Reshaping an antibody against YutD

The binder, an antibody Fv, covers a patch of YutD made of a helix, neighbouring strands and their flanking loops, where hydrophobic and charged side chains lie side by side. YutD is a protein from the Terrabacteria group of bacteria.

Target sequence: MNLTLDNNEYSLIKNNRDGFDEKTIVEKYTDYYEPFDYIFGDWAYGKLRLKGFYDSNNKSVTIINDIKYIDKYIEENCAYGCRYFLLKKVKKGKDKND

Starting design: VH: EVQLVESGGGLVQPGGSLRLSCAASGFTFSDYEMHWVRQAPGKGLEWVARIDPYDGDTNYADSVKGRFTISADTSKNTAYLQMNSLRAEDTAVYYCARDKNTVLLTYFDYWGQGTLVTVSS VL: DIQMTQSPSSLSASVGDRVTITCRASQDIIFGLAWYQQKPGKAPKLLIYSADSLQSGVPSRFSGSGSGTDFTLTISSLQPEDFATYYCQQGLDLPYTFGQGTKVEIK

Modelled complex:
Amino acid sequence: MNLTLDNNEYSLIKNNRDGFDEKTIVEKYTDYYEPFDYIFGDWAYGKLRLKGFYDSNNKSVTIINDIKYIDKYIEENCAYGCRYFLLKKVKKGKDKND
Amino acid sequence: EVQLVESGGGLVQPGGSLRLSCAASGFTFSDYEMHWVRQAPGKGLEWVARIDPYDGDTNYADSVKGRFTISADTSKNTAYLQMNSLRAEDTAVYYCARDKNTVLLTYFDYWGQGTLVTVSS
Amino acid sequence: DIQMTQSPSSLSASVGDRVTITCRASQDIIFGLAWYQQKPGKAPKLLIYSADSLQSGVPSRFSGSGSGTDFTLTISSLQPEDFATYYCQQGLDLPYTFGQGTKVEIK
Repeated sequence: MNLTLDNNEYSLIKNNRDGFDEKTIVEKYTDYYEPFDYIFGDWAYGKLRLKGFYDSNNKSVTIINDIKYIDKYIEENCAYGCRYFLLKKVKKGKDKND
Repeated sequence: EVQLVESGGGLVQPGGSLRLSCAASGFTFSDYEMHWVRQAPGKGLEWVARIDPYDGDTNYADSVKGRFTISADTSKNTAYLQMNSLRAEDTAVYYCARDKNTVLLTYFDYWGQGTLVTVSS
Repeated sequence: DIQMTQSPSSLSASVGDRVTITCRASQDIIFGLAWYQQKPGKAPKLLIYSADSLQSGVPSRFSGSGSGTDFTLTISSLQPEDFATYYCQQGLDLPYTFGQGTKVEIK
């Protein structure tokens, strides 16, 4: 399943306990998330939170945004049994040759 | 040392019932999700069901949904698989397996020896 | 459901050979891939988790690589005790699914 946010396409690769809600994601999305390879979202107190992650080989990766540590992030920051989802940015294969 | 011991397998007629047990030791049982994975003779592995013993949350493979029930008794460190309305295609070795205790991703770091269930008329 | 396809279905190799087994997921599983070894009459044994992490107690001749949809298990120098069937498994999304297996036979 794909989702377009601004000019970027994302693939939904994880949807835990129906955490994915397109309307709310569109409302919360900003261009801050554009550089990331992944967008993780979870629900706390009925509110959607978003967090960007990079592929481990991305130059911008740090210990707090590396996708290989996502389980640690979830353990430390998400409520037990929380609703969450993970989006992966789809490479733009049809950009104009500008 | 982590140990998982399955029991309760045997021969049963189609439409019959069996209850499998998985006795666990060597770890805090309520901290780990437990799974059943089966393997038909000469075939590959098929995930069957999971339970989180902490809150009782469960999921089932479509092939068993409505017929099998996974449960856990934390006071006995034991997971169970109640199998009803058994069919010939349920014939398999049934393994219980411990989830490696990751949140996003699921891997099975310890397995029992398996118990054979044969469904034959 | 995420389908896991292993290649080859079987292989024969000599002691000391480098062996590779591949696993392809029908959709992106990031690094949610495990490898298991199963010897006849025994339960599966976890070798590799998270695509490339070696499980405790597993010999260092076993290694994993890959991400996304394409993954590889490598045995750098095949030993007689490595005669077994190997399975990949995706752990990202329900139902968790296994590859069909690769039987490794010693020549």

All structures and changes in binding here are computed, not measured. Binder residues carry VH (heavy chain) or VL (light chain), and unlabelled residues are the target's. Numbering is sequential along each chain rather than following an antibody scheme. Each variant is built on, and compared with, the best design so far, called the baseline.

Problem: VH Tyr107, in CDR-H3, has no steady contact with the target. If VH Y107T were adopted, would it be worth keeping?

Solution: Not especially; predicted binding barely changes, and the baseline stays. Threonine makes no steady contact either. The binder shifts, and contacts gained and lost elsewhere seem to cancel.

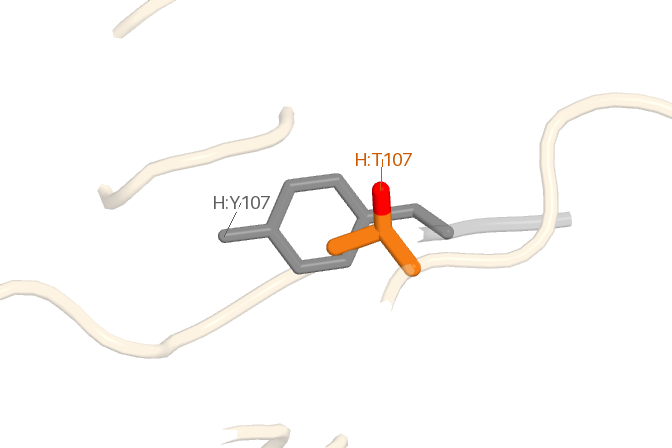
VH Y107T, with the old side chain gray and the new one orange; target residues, blue in these close-ups, are too distant to appear. Here and below, any dashes link polar atoms that lie close in one sampled model; the text follows the consensus of the predictions, so the two can differ.

Problem: VH Asp55 in CDR-H2 grazes Arg17 and Tyr80. VH Leu104 in CDR-H3 rests against Lys14, Ile74 and Tyr84, its backbone hydrogen-bonded to Asp71. Any binding benefit from VH D55Y + VH L104H?

Solution: None; the pair is a predicted liability and is dropped. No reliable pose emerges. Polar histidine may suit the largely hydrophobic site poorly, though the tyrosine could also be responsible.

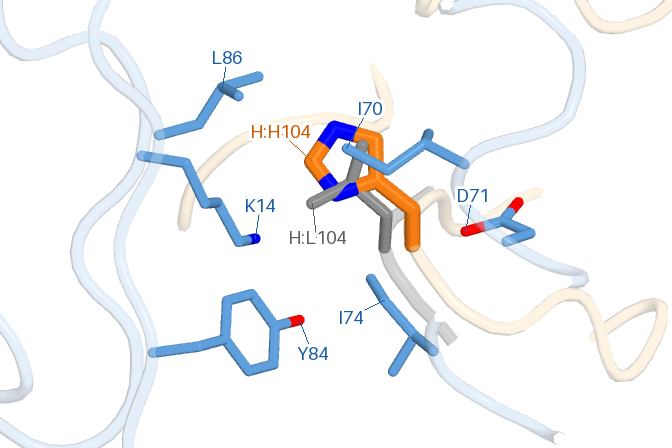
VH L104H, overlaid on the baseline pose, among Lys14, Ile70, Ile74, Tyr84 and Leu86.

Problem: VH Asp57 forms a salt bridge with Arg17, which VH Asp55 only brushes. If we swap in VH D55I + VH D57K, does the binder hold on any differently?

Solution: Yes, it is predicted to lose hold, so the baseline stands. Its placement becomes uncertain. Removing both acids and adding a positive charge probably turns attraction to Arg17 into repulsion.

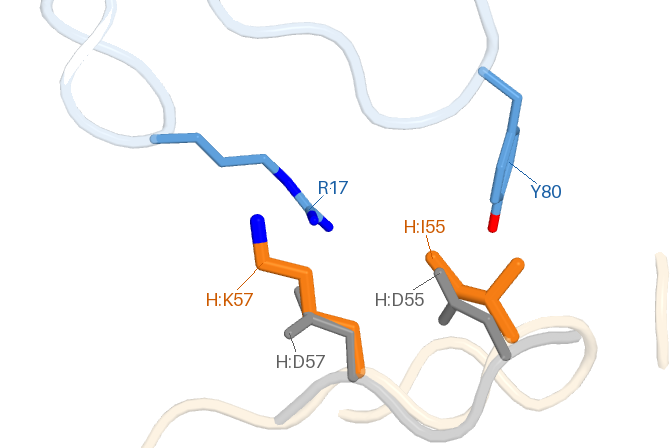
VH D55I + VH D57K, overlaid on the baseline pose, near Arg17 and Tyr80.

Problem: VL Phe31 in CDR-L1 leans on Ile67 and Lys68. VL Leu92 in CDR-L3 lies against Ile13 and Lys14, with a backbone hydrogen bond to the latter. Does VL F31L + VL L92G weaken or strengthen the grip?

Solution: It weakens the predicted grip and is discarded. The complex cannot be modelled with confidence. Both changes remove hydrophobic surface, and glycine may also loosen the bonding backbone.

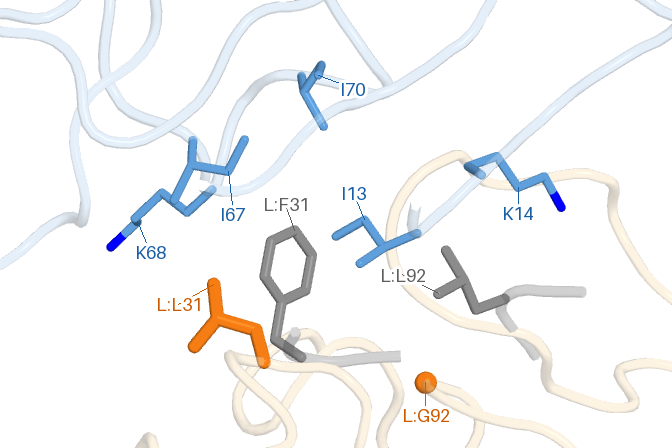
VL F31L + VL L92G beside Ile13, Lys14, Ile67 and Lys68.

Problem: VH Val103 touches Ile74 and hydrogen-bonds to Tyr84 through its backbone, while VL Ile30 contacts Tyr38. What happens to affinity with VH V103K + VL I30L?

Solution: Predicted affinity rises, and this variant becomes the baseline. VH Lys103 keeps the old contacts, lies along Asp71 and Glu75, and adds a backbone bond to Asp71. VL Leu30 now reaches Ile13 too. A long, positive side chain plausibly suits the acidic helix, although no salt bridge appears and this pair alone cannot apportion credit.

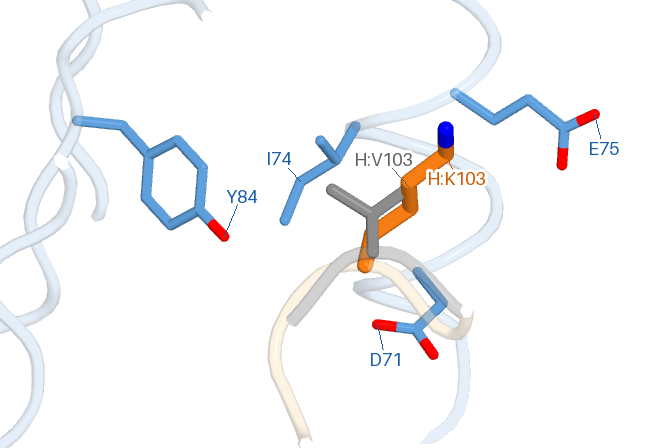
VH V103K with Asp71, Ile74, Glu75 and Tyr84.

Problem: VH Leu104 now nestles among Lys14, Ile70, Ile74 and Leu86, its backbone bonded to Lys14 and Asp71. VL Asp93 just skims Ile13. Would VH L104F + VL D93N be worth keeping?

Solution: Yes, predicted binding improves, and both changes enter the baseline. VH Phe104 retains those contacts and also presses on Asp71 and Tyr84, suggesting that the ring fills the pocket more fully. VL Asn93, whose amide can donate hydrogen bonds, forms one with the backbone of Ile13. Either or both may explain the gain.

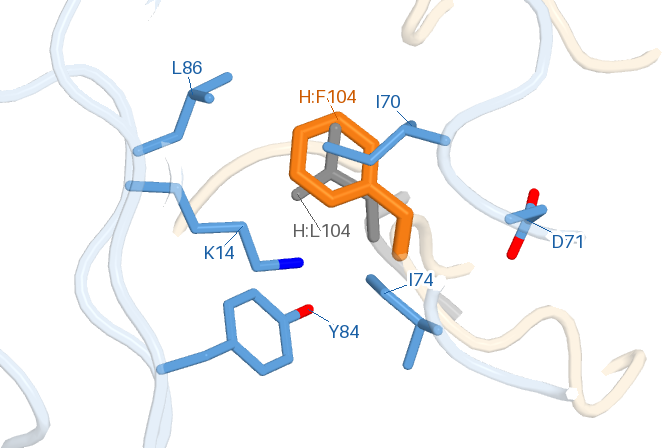
VH L104F among Lys14, Ile70, Asp71, Ile74, Tyr84 and Leu86.

Problem: VH Lys103 lies on Ile74 and Glu75, and VH Phe104 occupies the adjoining pocket. Any benefit from restoring the original residues with VH K103V + VH F104L?

Solution: None; the predicted loss is large, and the baseline is kept. VH Val103 lacks the backbone bond to Asp71, and VH Leu104 packs only against Lys14 and Tyr84. These CDR-H3 positions together appear to matter greatly, since the retained VL changes do not compensate.

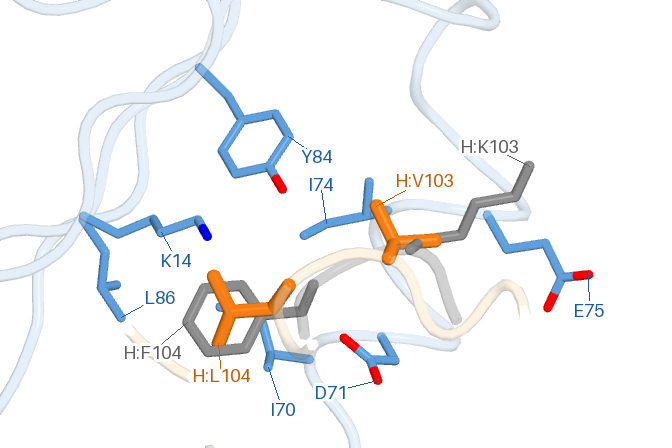
VH K103V + VH F104L with Lys14, Ile70, Asp71, Ile74, Glu75, Tyr84 and Leu86.

Problem: VL Leu30 sits against Ile13 and Tyr38. If we swap in VL L30I, does the binder hold on any differently?

Solution: Not really; the modelled hold is about the same, and leucine stays. Isoleucine touches the same residues. This suggests that the earlier gain from VH V103K + VL I30L came mainly from the lysine.

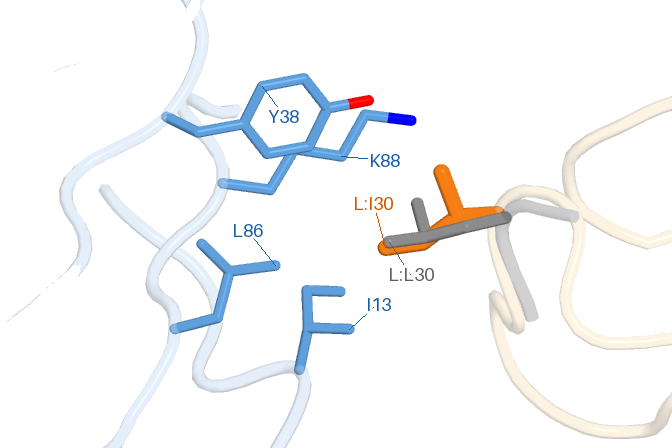
VL L30I near Ile13, Tyr38, Leu86 and Lys88.

Problem: VH Leu105 makes glancing contact with Lys14, and VL Asp28 forms a salt bridge with Lys88. Does VH L105K + VL D28Q weaken or strengthen the grip?

Solution: It greatly weakens the predicted grip and is not kept. No dependable pose is found. Glutamine cannot form the salt bridge, and the new lysine may repel Lys14 or disturb CDR-H3.

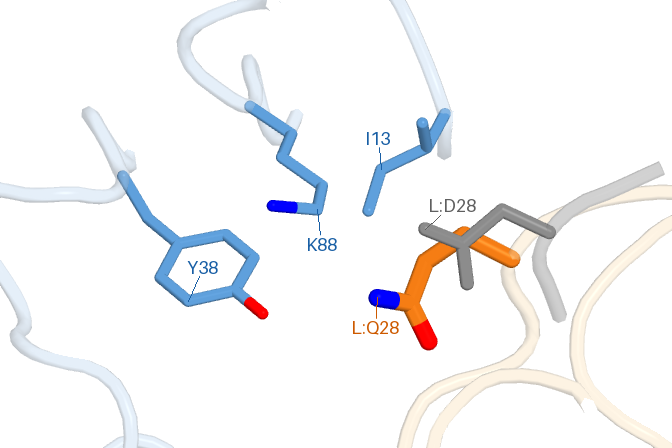
VL D28Q near Ile13, Tyr38 and Lys88.

Problem: VH Asp57 pairs with Arg17, while VL Leu92 rests on Lys14 and bonds to it through the backbone. What happens to affinity with VH D57K + VL L92R?

Solution: Predicted affinity falls sharply, so the baseline remains. The binder has no convincing placement. Each change sets a positive charge beside a positive target residue, making repulsion a likely cause.

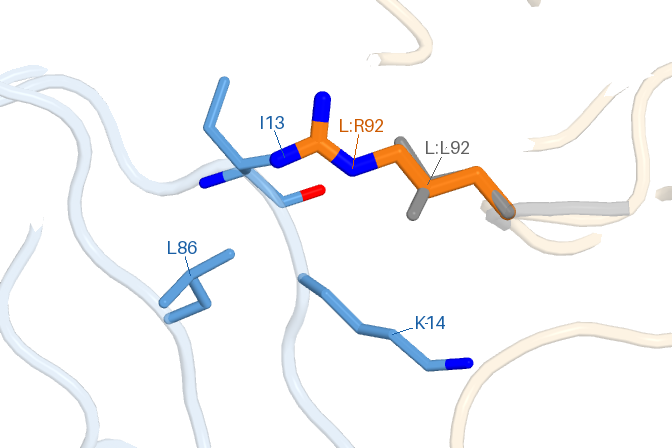
VL L92R, overlaid on the baseline pose, near Ile13, Lys14 and Leu86.

Problem: In the current baseline, VH Asp52 forms a salt bridge with Arg17 and both touches and hydrogen-bonds to Tyr80. Would VH D52L be worth keeping?

Solution: Not especially; computed binding barely changes, and aspartate stays. Leucine keeps only the packing against Tyr80. Elsewhere, VH Asp31 gains a backbone bond to Tyr80 and VH Lys103 loses its bond to Asp71. This acid seems dispensable, perhaps because others remain near Arg17.

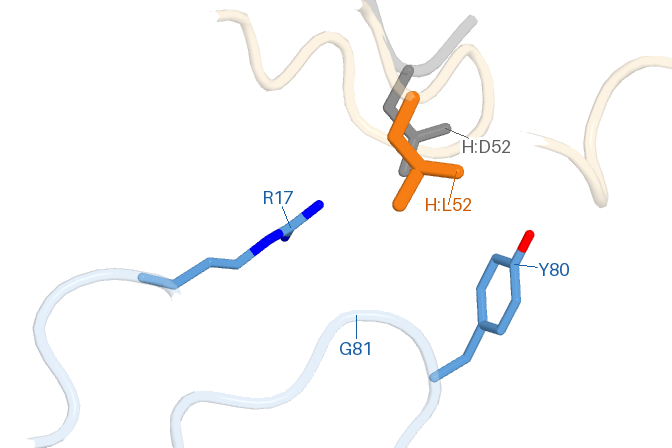
VH D52L with Arg17, Tyr80 and Gly81.

Problem: VH Asp52 engages Arg17 and Tyr80, and VL Leu92 lies along Lys14. Any binding benefit from VH D52P + VL L92D?

Solution: None; the pair is a severe predicted liability and is set aside. No trustworthy pose results. Since leucine was tolerated at VH 52, losing that acid is an unlikely explanation. Proline may distort CDR-H2, or aspartate may fail to replace leucine's packing, despite the positive charge on Lys14.

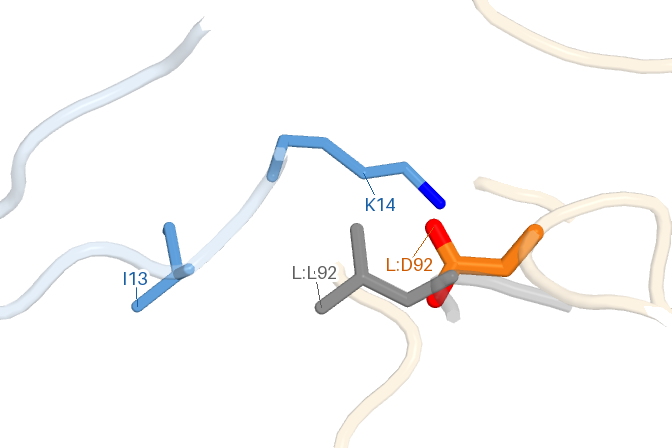
VL L92D beside Ile13 and Lys14.

Problem: VH Thr102, in CDR-H3, only grazes Asp71. If we swap in VH T102L, does the binder hold on any differently?

Solution: Yes, it is predicted to hold on better, and the change joins the baseline. Leucine makes equally faint contact with Asp71, so the contacts do not explain the gain.

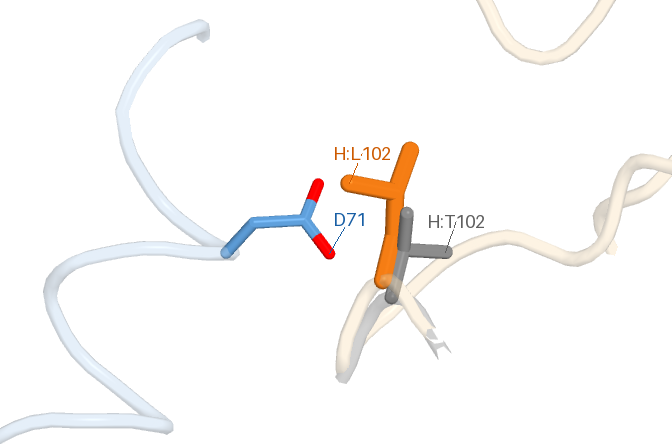
VH T102L near Asp71.

Problem: VL Asn93 hydrogen-bonds to the backbone of Ile13. Does VL N93S weaken or strengthen the grip?

Solution: It weakens the modelled grip, so asparagine stays. Serine has no steady contact and is probably too short to reach that backbone, which supports a useful role for the hydrogen bond.

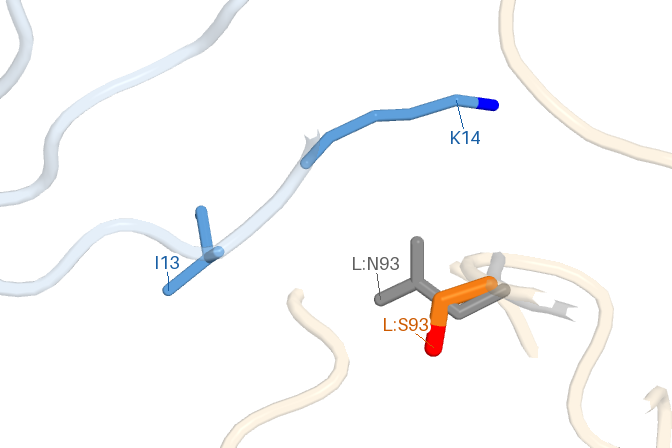
VL N93S near Ile13 and Lys14.

Problem: VH Leu105 brushes Lys14 and Asp71, and VL Leu30 contacts Ile13 and Tyr38. What happens to affinity with VH L105Q + VL L30R?

Solution: Predicted affinity falls steeply, and the variant is dropped. Its pose is unresolved. Arginine would bring bulk and charge to a hydrophobic spot near Lys88, while glutamine might unsettle CDR-H3; their effects cannot be separated.

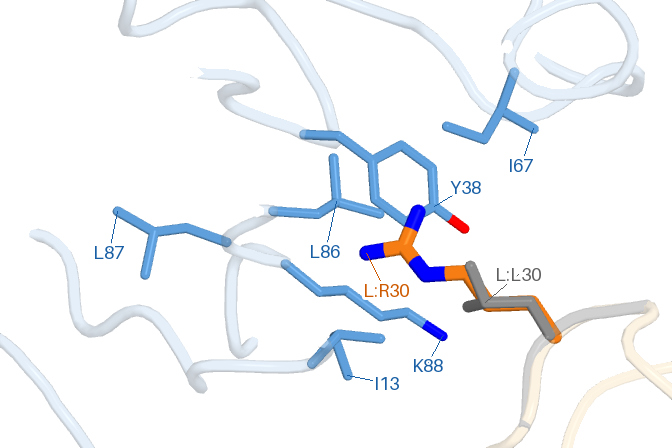
VL L30R, overlaid on the baseline pose, near Ile13, Tyr38, Leu86 and Lys88.

Problem: VL Leu94, in CDR-L3, makes no lasting contact with the target. Would VL L94T be worth keeping?

Solution: Not especially; predicted binding barely changes, and the baseline stands. Threonine also stays clear of the target, which probably explains the tolerance.

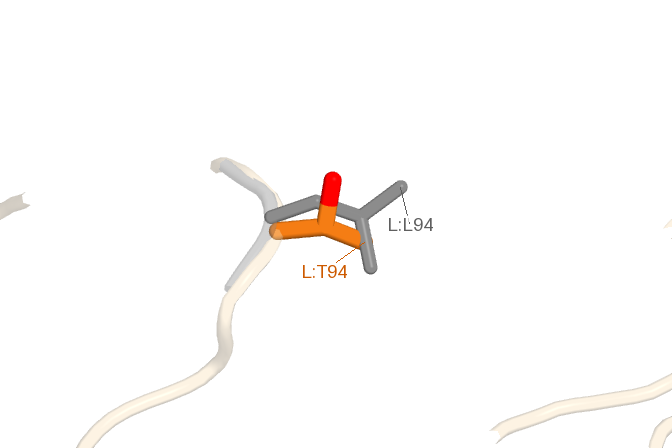
VL L94T, with no target residue close enough to draw.

Problem: VH Leu102 lightly touches Asp71. Any binding benefit from VH L102F?

Solution: No predicted benefit and no harm, so leucine remains. The ring does settle against Asp71, but a nonpolar group presumably gains little from touching an acid.

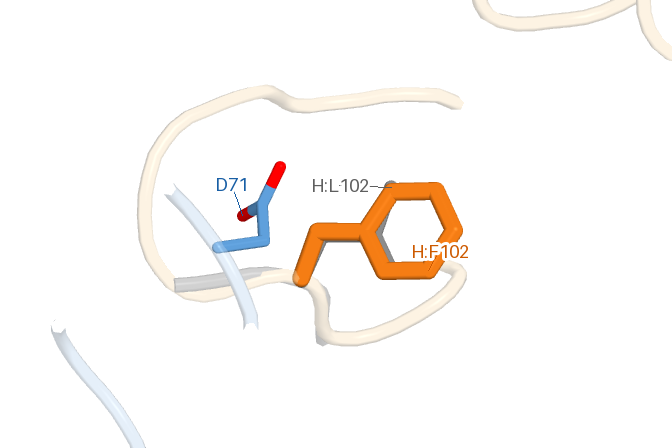
VH L102F beside Asp71.

The best design overall carries VH T102L + VH V103K + VH L104F + VL I30L + VL D93N. It is predicted to bind far better than the starting design, with a confidently modelled interface.

Final design: VH: EVQLVESGGGLVQPGGSLRLSCAASGFTFSDYEMHWVRQAPGKGLEWVARIDPYDGDTNYADSVKGRFTISADTSKNTAYLQMNSLRAEDTAVYYCARDKNLKFLTYFDYWGQGTLVTVSS VL: DIQMTQSPSSLSASVGDRVTITCRASQDILFGLAWYQQKPGKAPKLLIYSADSLQSGVPSRFSGSGSGTDFTLTISSLQPEDFATYYCQQGLNLPYTFGQGTKVEIK

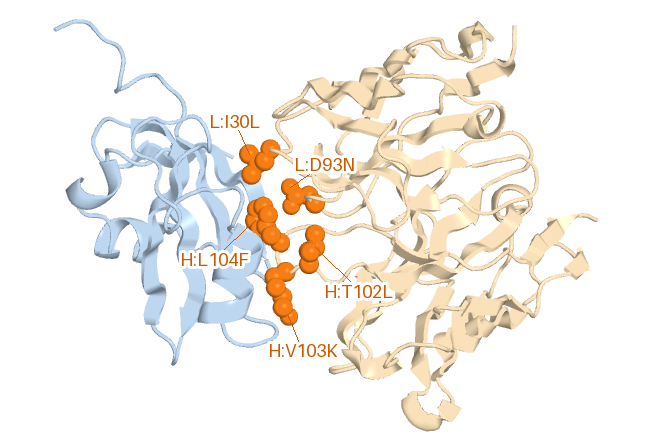
The final complex, with the target pale blue, the binder pale orange and side chains that differ from the start as orange spheres.

The predictions favor an interface centred on CDR-H3: phenylalanine at VH 104 in the pocket formed by Lys14, Ile70, Ile74, Tyr84 and Leu86, and lysine at VH 103 along Ile74 and Glu75, with both backbones hydrogen-bonded to the target. At VH 102, leucine or phenylalanine is preferred to threonine, for unclear reasons. The light chain does well with leucine or isoleucine at VL 30 against Ile13 and Tyr38, and asparagine at VL 93 to reach the backbone of Ile13.

On the weaker evidence of paired changes, the predictions also favor keeping hydrophobic residues at VL 31, VL 92 and VH 105, and acids at VH 55 and VH 57 facing Arg17 and at VL 28 facing Lys88. VH 52, VH 107 and VL 94 each tolerate the single change tried. What they suggest avoiding is new positive charge beside Lys14, Arg17 or Lys88, and tiny or polar side chains in place of those that provide hydrophobic packing.